# A minibinder and the surface of an Orf172 domain protein

Our target was a bacteriophage T5 Orf172 DNA-binding domain-containing protein from Pseudomonadota.

Target sequence: MPDIEQSSETHPEEMTLGRRAKVVLSQNGEPMTYRDLITALWSTFPEYRDHSFSRHPREAEARREVRTRLGGLVRNNPDIFTATKADGIVLVGLAATSEDVADDAEEDEDDAEPGTPSVYWYTFPAYQRADGPYPIKIGWGKRPTDRIIRQSKTAMPEHPIVLGTREHVQAFDLERALHAVLVLRGRRIRTAPGAEWFSTTPAEVAELIGVLLG

Starting minibinder, 65 residues: MDLKFLARAFNLLIRIARNGVPDSNLREALQAYFRDNSPEGDDYSPEELDRLIDDALERFRRLSR

Predicted structure:
Amino acid sequence: MPDIEQSSETHPEEMTLGRRAKVVLSQNGEPMTYRDLITALWSTFPEYRDHSFSRHPREAEARREVRTRLGGLVRNNPDIFTATKADGIVLVGLAATSEDVADDAEEDEDDAEPGTPSVYWYTFPAYQRADGPYPIKIGWGKRPTDRIIRQSKTAMPEHPIVLGTREHVQAFDLERALHAVLVLRGRRIRTAPGAEWFSTTPAEVAELIGVLLG
Amino acid sequence: MDLKFLARAFNLLIRIARNGVPDSNLREALQAYFRDNSPEGDDYSPEELDRLIDDALERFRRLSR
């Protein structure tokens, strides 16, 4: 379920570029060129247009920046967007399963920090159970410990428990495959904000990673 | 191992299975999808695509149990 409630640290009315693109593509009802998508983004969201031009007063430069961001979004989020080439023209559309993917997938496009990509999974002492599944957050990032600390310090009154990490050059793809399998097994906590919390065990996570890499 | 391909395939399989496609038809559904929606950056030969699809289906069936 798409959700613009208070799942982010930003203002409740702010929308990510990914969510804005989903709205525009949904309203259009068919795939669009990047050129038309950018024009529609600016027409539909005047505040986003103002933001784009505040960074780059010349339209060509503003379009280039938005095109770059959209290209990254589409490339990194095949569950939300499609890109199809016909006669040398790229058309951007919505994937059939875009409703099952978290709106915050856009955040990964701007991760330029150095580090080795890793899948990580963690919990909090309040959730941990010896005799069954419990809430575990599974994500990816180039500096997993720093990322876990940033995520937890704004919301939780206790320190996270890092249950595991796995370095991999394709950690983004590994994490997305792992999420999909956990959804298939019915593990996703759909009442949680975002799409990265699962009712599972460290043993199940490790097993699934082994099968996915094996 | 092409984890990018595997991640795409698994997410498609979840959607396809939820739409009631029988298990015997999943291969054909994936072939049709990749034939119709293969971005330029995913240049697989027909033979390589079939191998990748079969590998993904084997893993999917193992993991879905």

The site centered on a target helix running from Asp173 and Ala177 to the hydrophobic Val181 and Leu184. Val211 through Leu213 lay on one flank, and a loop bearing Pro78 and Asp79 on the other. All structures and binding outcomes here were predicted from models, not measured. Each candidate was built on the best design so far, the parent, and compared with it.

## The first helix and the loop beyond it

We began with two binder replacements, leucine 3 to threonine and leucine 63 to isoleucine, and predicted binding was weaker than the starting design's. Leu3 had rested against the target's Gln170, Leu174 and Leu213, while Leu63, in the third helix, met Val181 and Val211. The candidate could not be placed reliably, and neither replacement could be blamed alone.

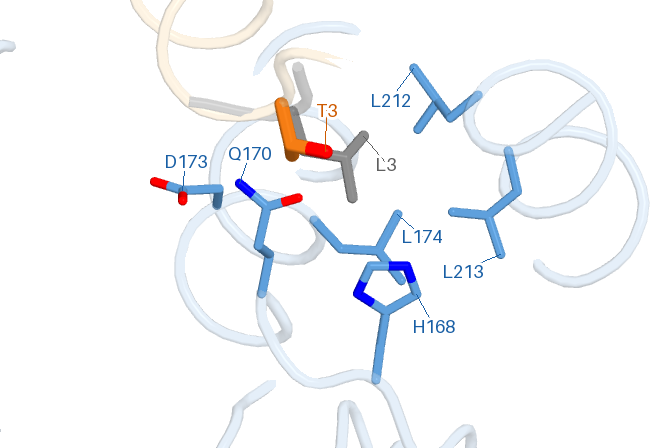
Leucine 3 to threonine near Gln170, Leu174 and Leu213, with the old side chain gray, the new one orange and target residues blue. Each close-up shows one of several predicted models, with close polar atoms joined by dashes; a bond that most other predictions lack is treated as absent in the text.

Modeling suggested that, upon changing arginine 18 to proline, the binder gained affinity. This loop arginine had sat near the target's Arg190, whereas proline made no lasting contact. Relief of charge repulsion was a plausible reason, although the binder also shifted. This candidate became the parent.

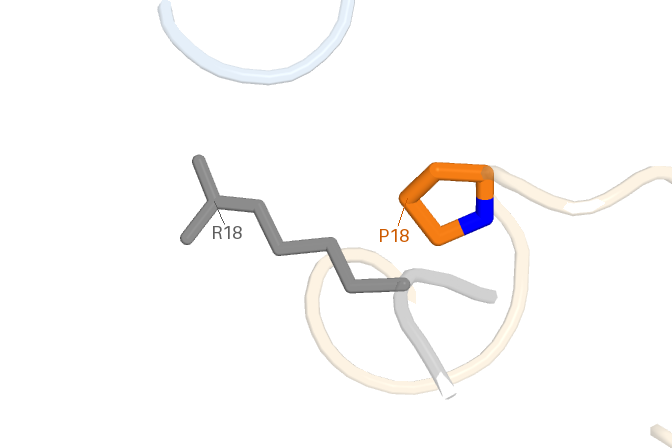
Arginine 18 to proline, with no target residue close enough to draw.

With asparagine 11 changed to glutamine, predicted recognition was poorer. Both first-helix amides only grazed the target's Arg176 and Ala180, so the contacts did not explain the loss.

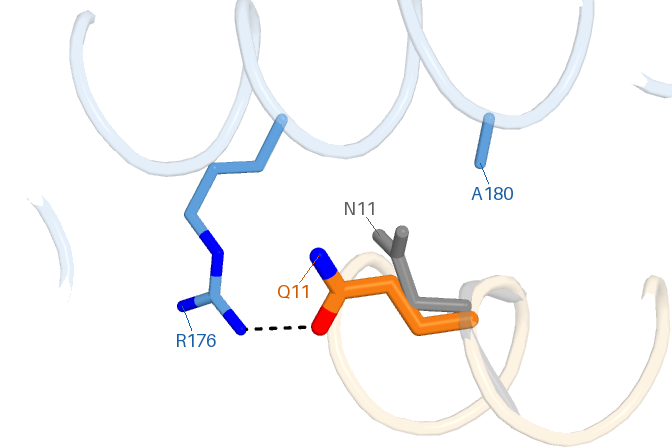
Asparagine 11 to glutamine beside Arg176 and Ala180.

The sequence carrying leucine 3 to methionine was predicted to bind about as tightly as the parent. Methionine kept leucine's target partners, adding contact with Asp173 and a backbone hydrogen bond to Gln170. Another long hydrophobic side chain apparently served, but the parent stayed.

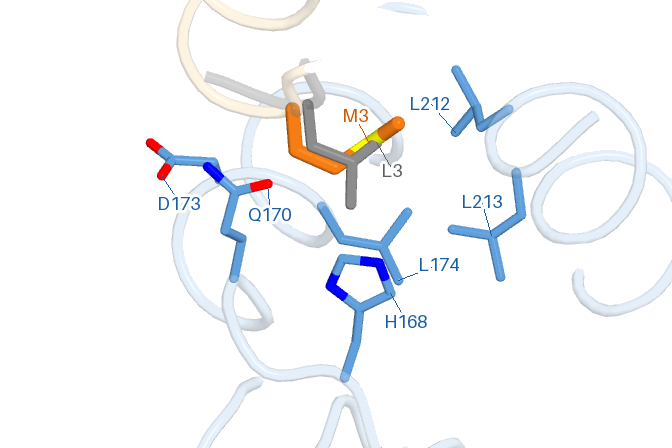
Leucine 3 to methionine among Gln170, Asp173, Leu174 and Leu213.

For alanine 17 to glutamate, computed binding was on par with the parent's. Neither residue engaged the target steadily from this loop position, and the replacement was dropped.

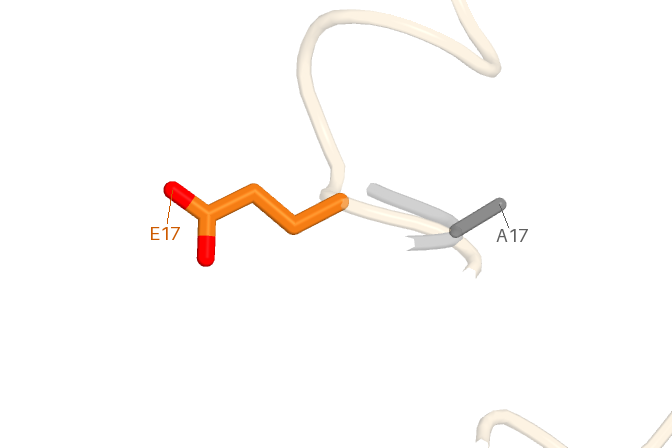
Alanine 17 to glutamate, with no target residue near enough to show.

Upon changing leucine 6 to threonine and arginine 8 to glutamine, the binder roughly retained its modeled affinity. Position 6 lost a faint contact with the target's Leu212. Arg8 had hydrogen-bonded to the Arg75 backbone and lain against Asn76 and Pro78, while glutamine merely brushed Arg176. Those contacts seemed dispensable, but the pair was not kept.

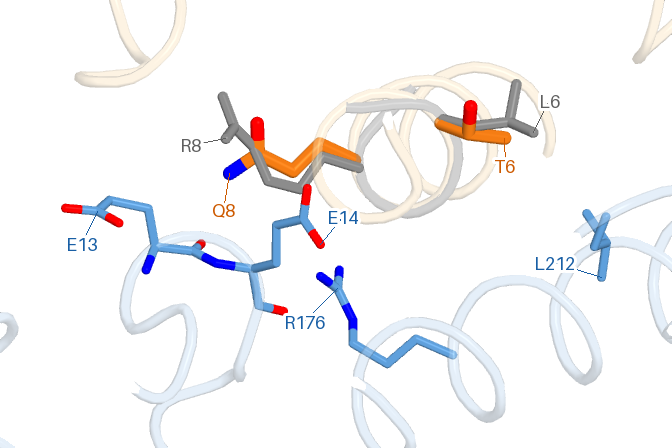
Leucine 6 to threonine and arginine 8 to glutamine, with target residues including Arg176 and Leu212.

## Around Asp173 and Val211

With lysine 4 changed to arginine and arginine 59 to isoleucine, predicted recognition improved. Arg4 still lay against the target's Asp173, though without lysine's salt bridge. In the third helix, Ile59 gave up hydrogen bonds to the Val211 and Leu212 backbone and just grazed Val211. The binder shifted, bringing its Ile14 against the target's Leu184, which may have helped. Neither replacement could take sole credit, and both entered the parent.

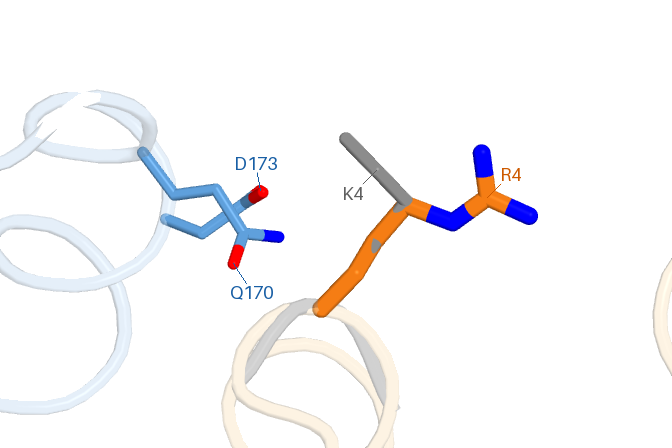
Lysine 4 to arginine beside Gln170 and Asp173.

The candidate containing alanine 7 to tyrosine and leucine 12 to isoleucine was predicted to bind far more loosely. Ala7 had nestled against the target's Asp173, Arg176 and Ala177. Tyrosine reached toward Asn76 and Pro78, and the binder's Phe10 came off Leu212. Position 12 had no steady contact either way, so crowding at position 7 was the likelier cause.

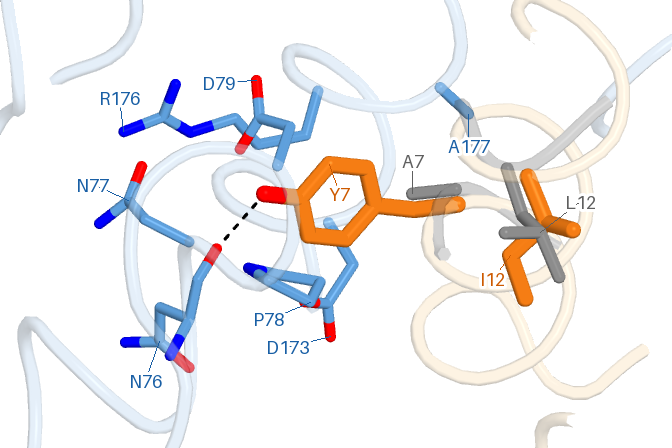
Alanine 7 to tyrosine and leucine 12 to isoleucine, with Asn76, Pro78, Asp173, Arg176 and Ala177.

For alanine 7 to threonine alone, computed binding was far weaker. Threonine hydrogen-bonded to the target's Asp173 backbone but lost Ala177, and the binder's Phe10 again left Leu212. Even a small branched side chain seemed too much where the helices met.

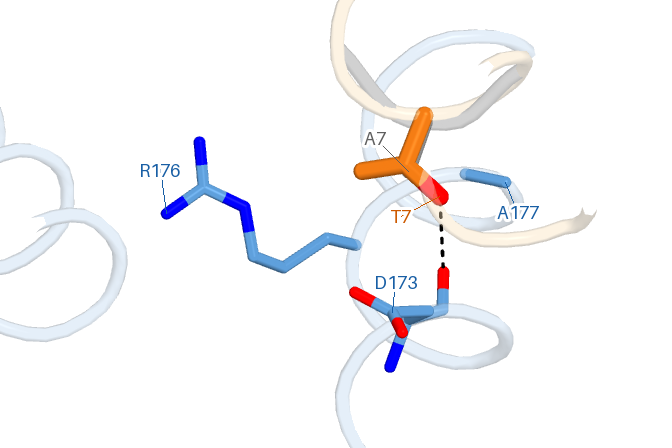
Alanine 7 to threonine against Asp173, Arg176 and Ala177.

Modeling suggested that, upon changing leucine 3 to asparagine and isoleucine 14 to methionine, the binder lost much of its affinity. Leu3 had contacted the target's Leu174, and Ile14 had covered Ala180, Val183 and Leu184. With both hydrophobic contacts altered, no trustworthy pose emerged, and the two effects could not be separated.

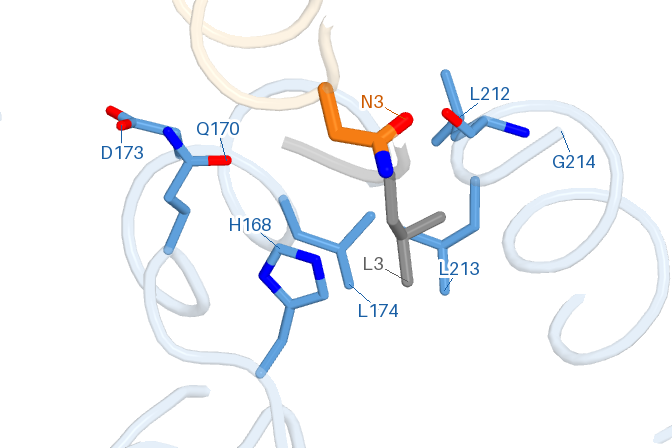
Leucine 3 to asparagine near Gln170, Asp173 and Leu174.

With leucine 3 changed to alanine, predicted recognition was poorer. Alanine still touched the target's Gln170 and Asp173 but fell short of Leu174, and the binder's Ile14 slipped off Leu184. Beside the methionine result, this suggested that position 3 needed hydrophobic reach.

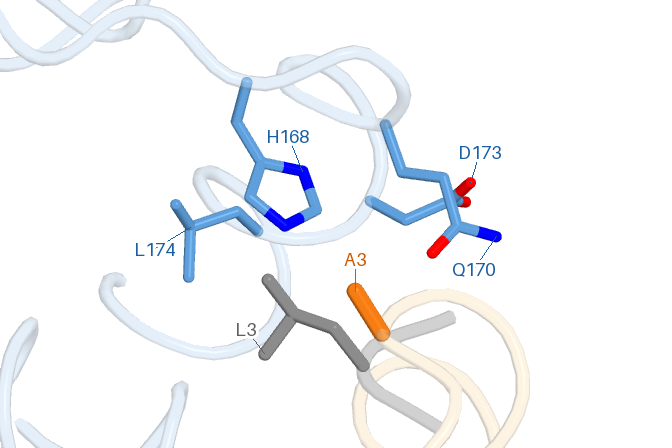
Leucine 3 to alanine beside Gln170, Asp173 and Leu174.

## The Asp79 loop and the helix beside it

The sequence carrying asparagine 11 to arginine was predicted to bind more tightly. Asparagine had hydrogen-bonded to the target's Arg176 backbone. Arginine formed salt bridges with Asp79 and Glu106 and a hydrogen bond to Asn77, while the binder's Leu12 and Tyr33 settled onto Pro78. Its length and charge, which glutamine could not match, probably outweighed repulsion from Arg176. This became the parent.

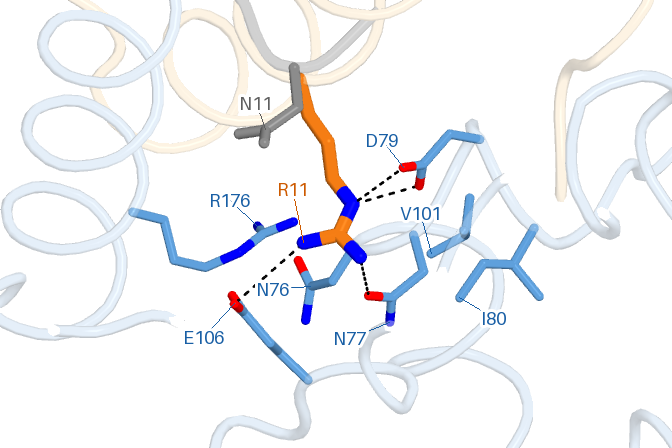
Asparagine 11 to arginine among Asn77, Asp79, Glu106 and Arg176.

For alanine 7 to threonine on this parent, computed binding was weaker. Threonine again hydrogen-bonded to the target's Asp173 backbone, this time keeping Ala177 as well as Arg176. The new bond apparently did not make up for a poorer fit than alanine's.

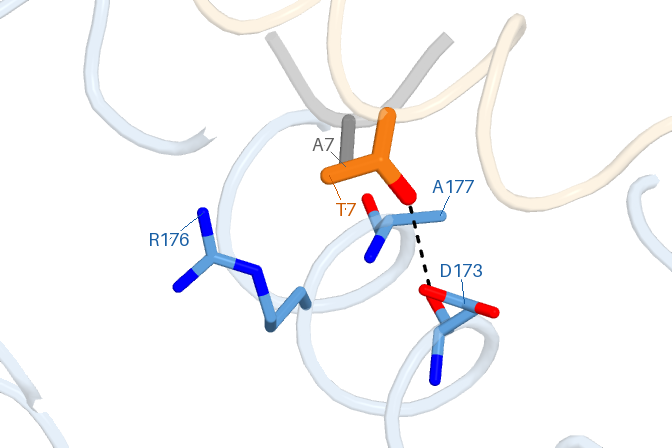
Alanine 7 to threonine beside Asp173, Arg176 and Ala177.

## The loop after the second helix

Upon changing asparagine 37 to isoleucine, the binder gained modeled affinity. Asparagine had skimmed the target's Thr82 through Thr84, and isoleucine had no steady partner. Any benefit was probably indirect: the binder's Arg4 gained a salt bridge with Asp108, and its Arg11 a hydrogen bond to the Arg176 backbone. This replacement was carried forward.

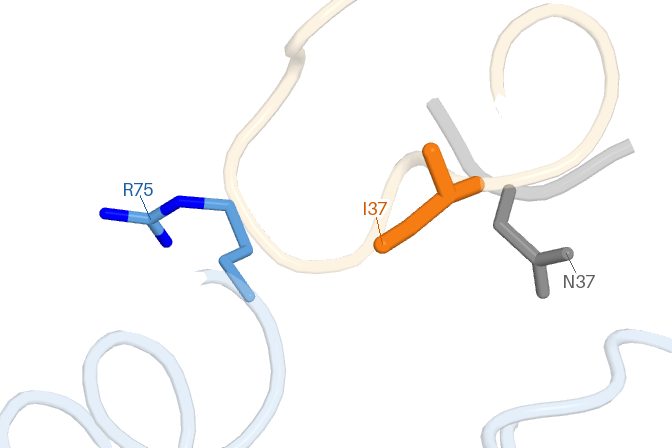
Asparagine 37 to isoleucine, with Arg75 drawn.

With glutamate 40 changed to glutamine, predicted recognition was far poorer. The neutral amide lost glutamate's salt bridge with the target's Arg67. The binder moved, and its Arg4 lost salt bridges to Asp108 and Asp173, suggesting that this loop charge helped hold the whole pose.

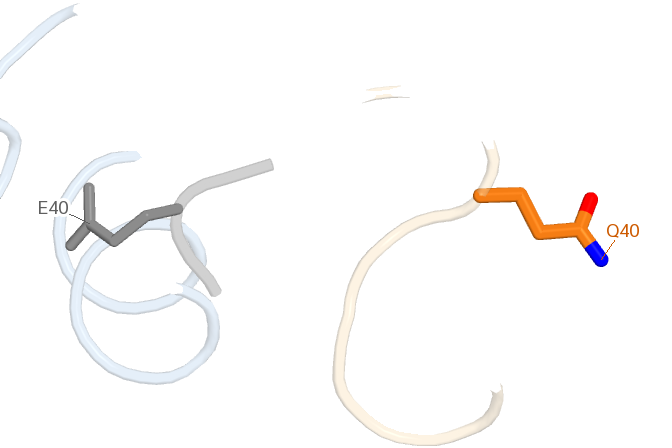
Glutamate 40 to glutamine, with no target residue close enough to draw.

The candidate containing aspartate 43 to leucine and isoleucine 59 to arginine was predicted to bind far more loosely. Arg59 recovered its hydrogen bonds to the target's Val211 and Leu212 backbone, and position 43 had no steady contact before or after. Yet the binder shifted, and its Glu40 parted from Arg67. Either replacement could have been responsible.

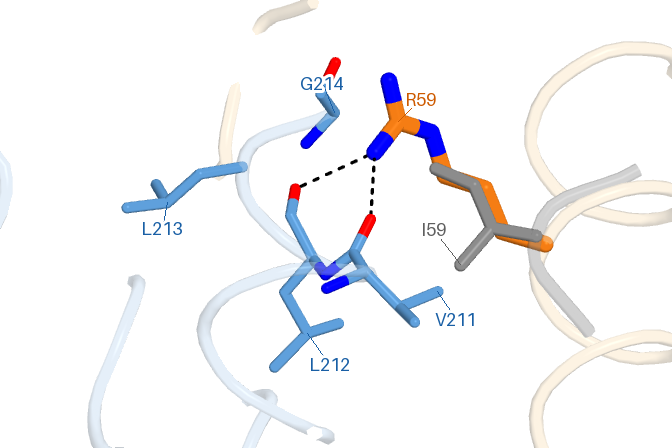
Isoleucine 59 to arginine beside Val211, Leu212 and Leu213.

For leucine 3 to methionine with aspartate 43 to leucine, computed binding was far weaker. Methionine preserved leucine's target contacts and Leu43 made no steady ones, but the binder's Arg4 lost Asp108. Since methionine had been tolerated in an earlier parent, suspicion fell on Leu43, perhaps through the loop's shape or charge, though it was never tested alone.

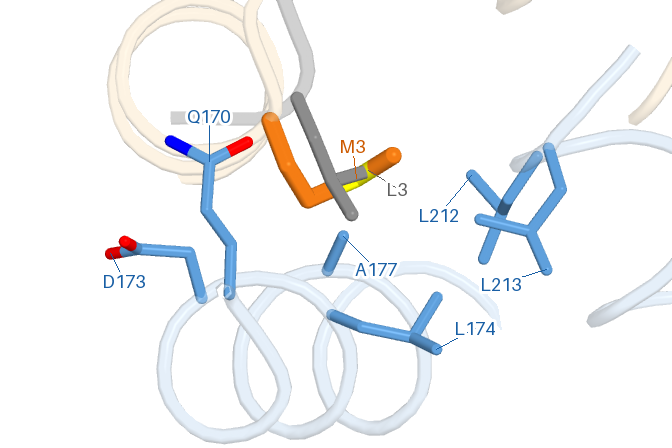
Leucine 3 to methionine among Gln170, Asp173 and Leu174.

## The interface as a whole

The best design came from the asparagine 37 to isoleucine candidate and carried Arg4, Arg11, Pro18, Ile37 and Ile59. Its interface was modeled with confidence, and its predicted binding was far stronger than the starting design's.

Final sequence: MDLRFLARAFRLLIRIAPNGVPDSNLREALQAYFRDISPEGDDYSPEELDRLIDDALEIFRRLSR

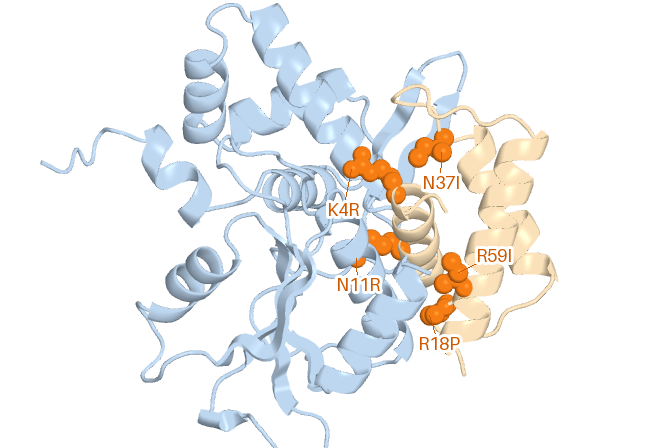
The final complex, with the target pale blue, the binder pale orange and side chains that differ from the start as orange spheres.

So what did this target want? The predictions favored a binder helix with a long hydrophobic side chain at position 3, leucine or methionine, reaching the target's Leu174, and a small alanine at position 7. The binder's Phe10, Ile14 and Leu63 covered the hydrophobic surface from Val181 and Leu184 to Val211 and Leu212, though none was varied alone.

Around that core, the predictions favored complementary charges: binder Arg11 facing Asp79 and Glu40 facing Arg67, with Arg4 near Asp173 and Asp108. Proline at 18 and isoleucine at 37 were preferred without steady contacts of their own. The models argued against enlarging position 7, shortening position 3, neutralizing Glu40, placing a positive charge near the target's Arg190 and, less certainly, replacing Asp43 with leucine.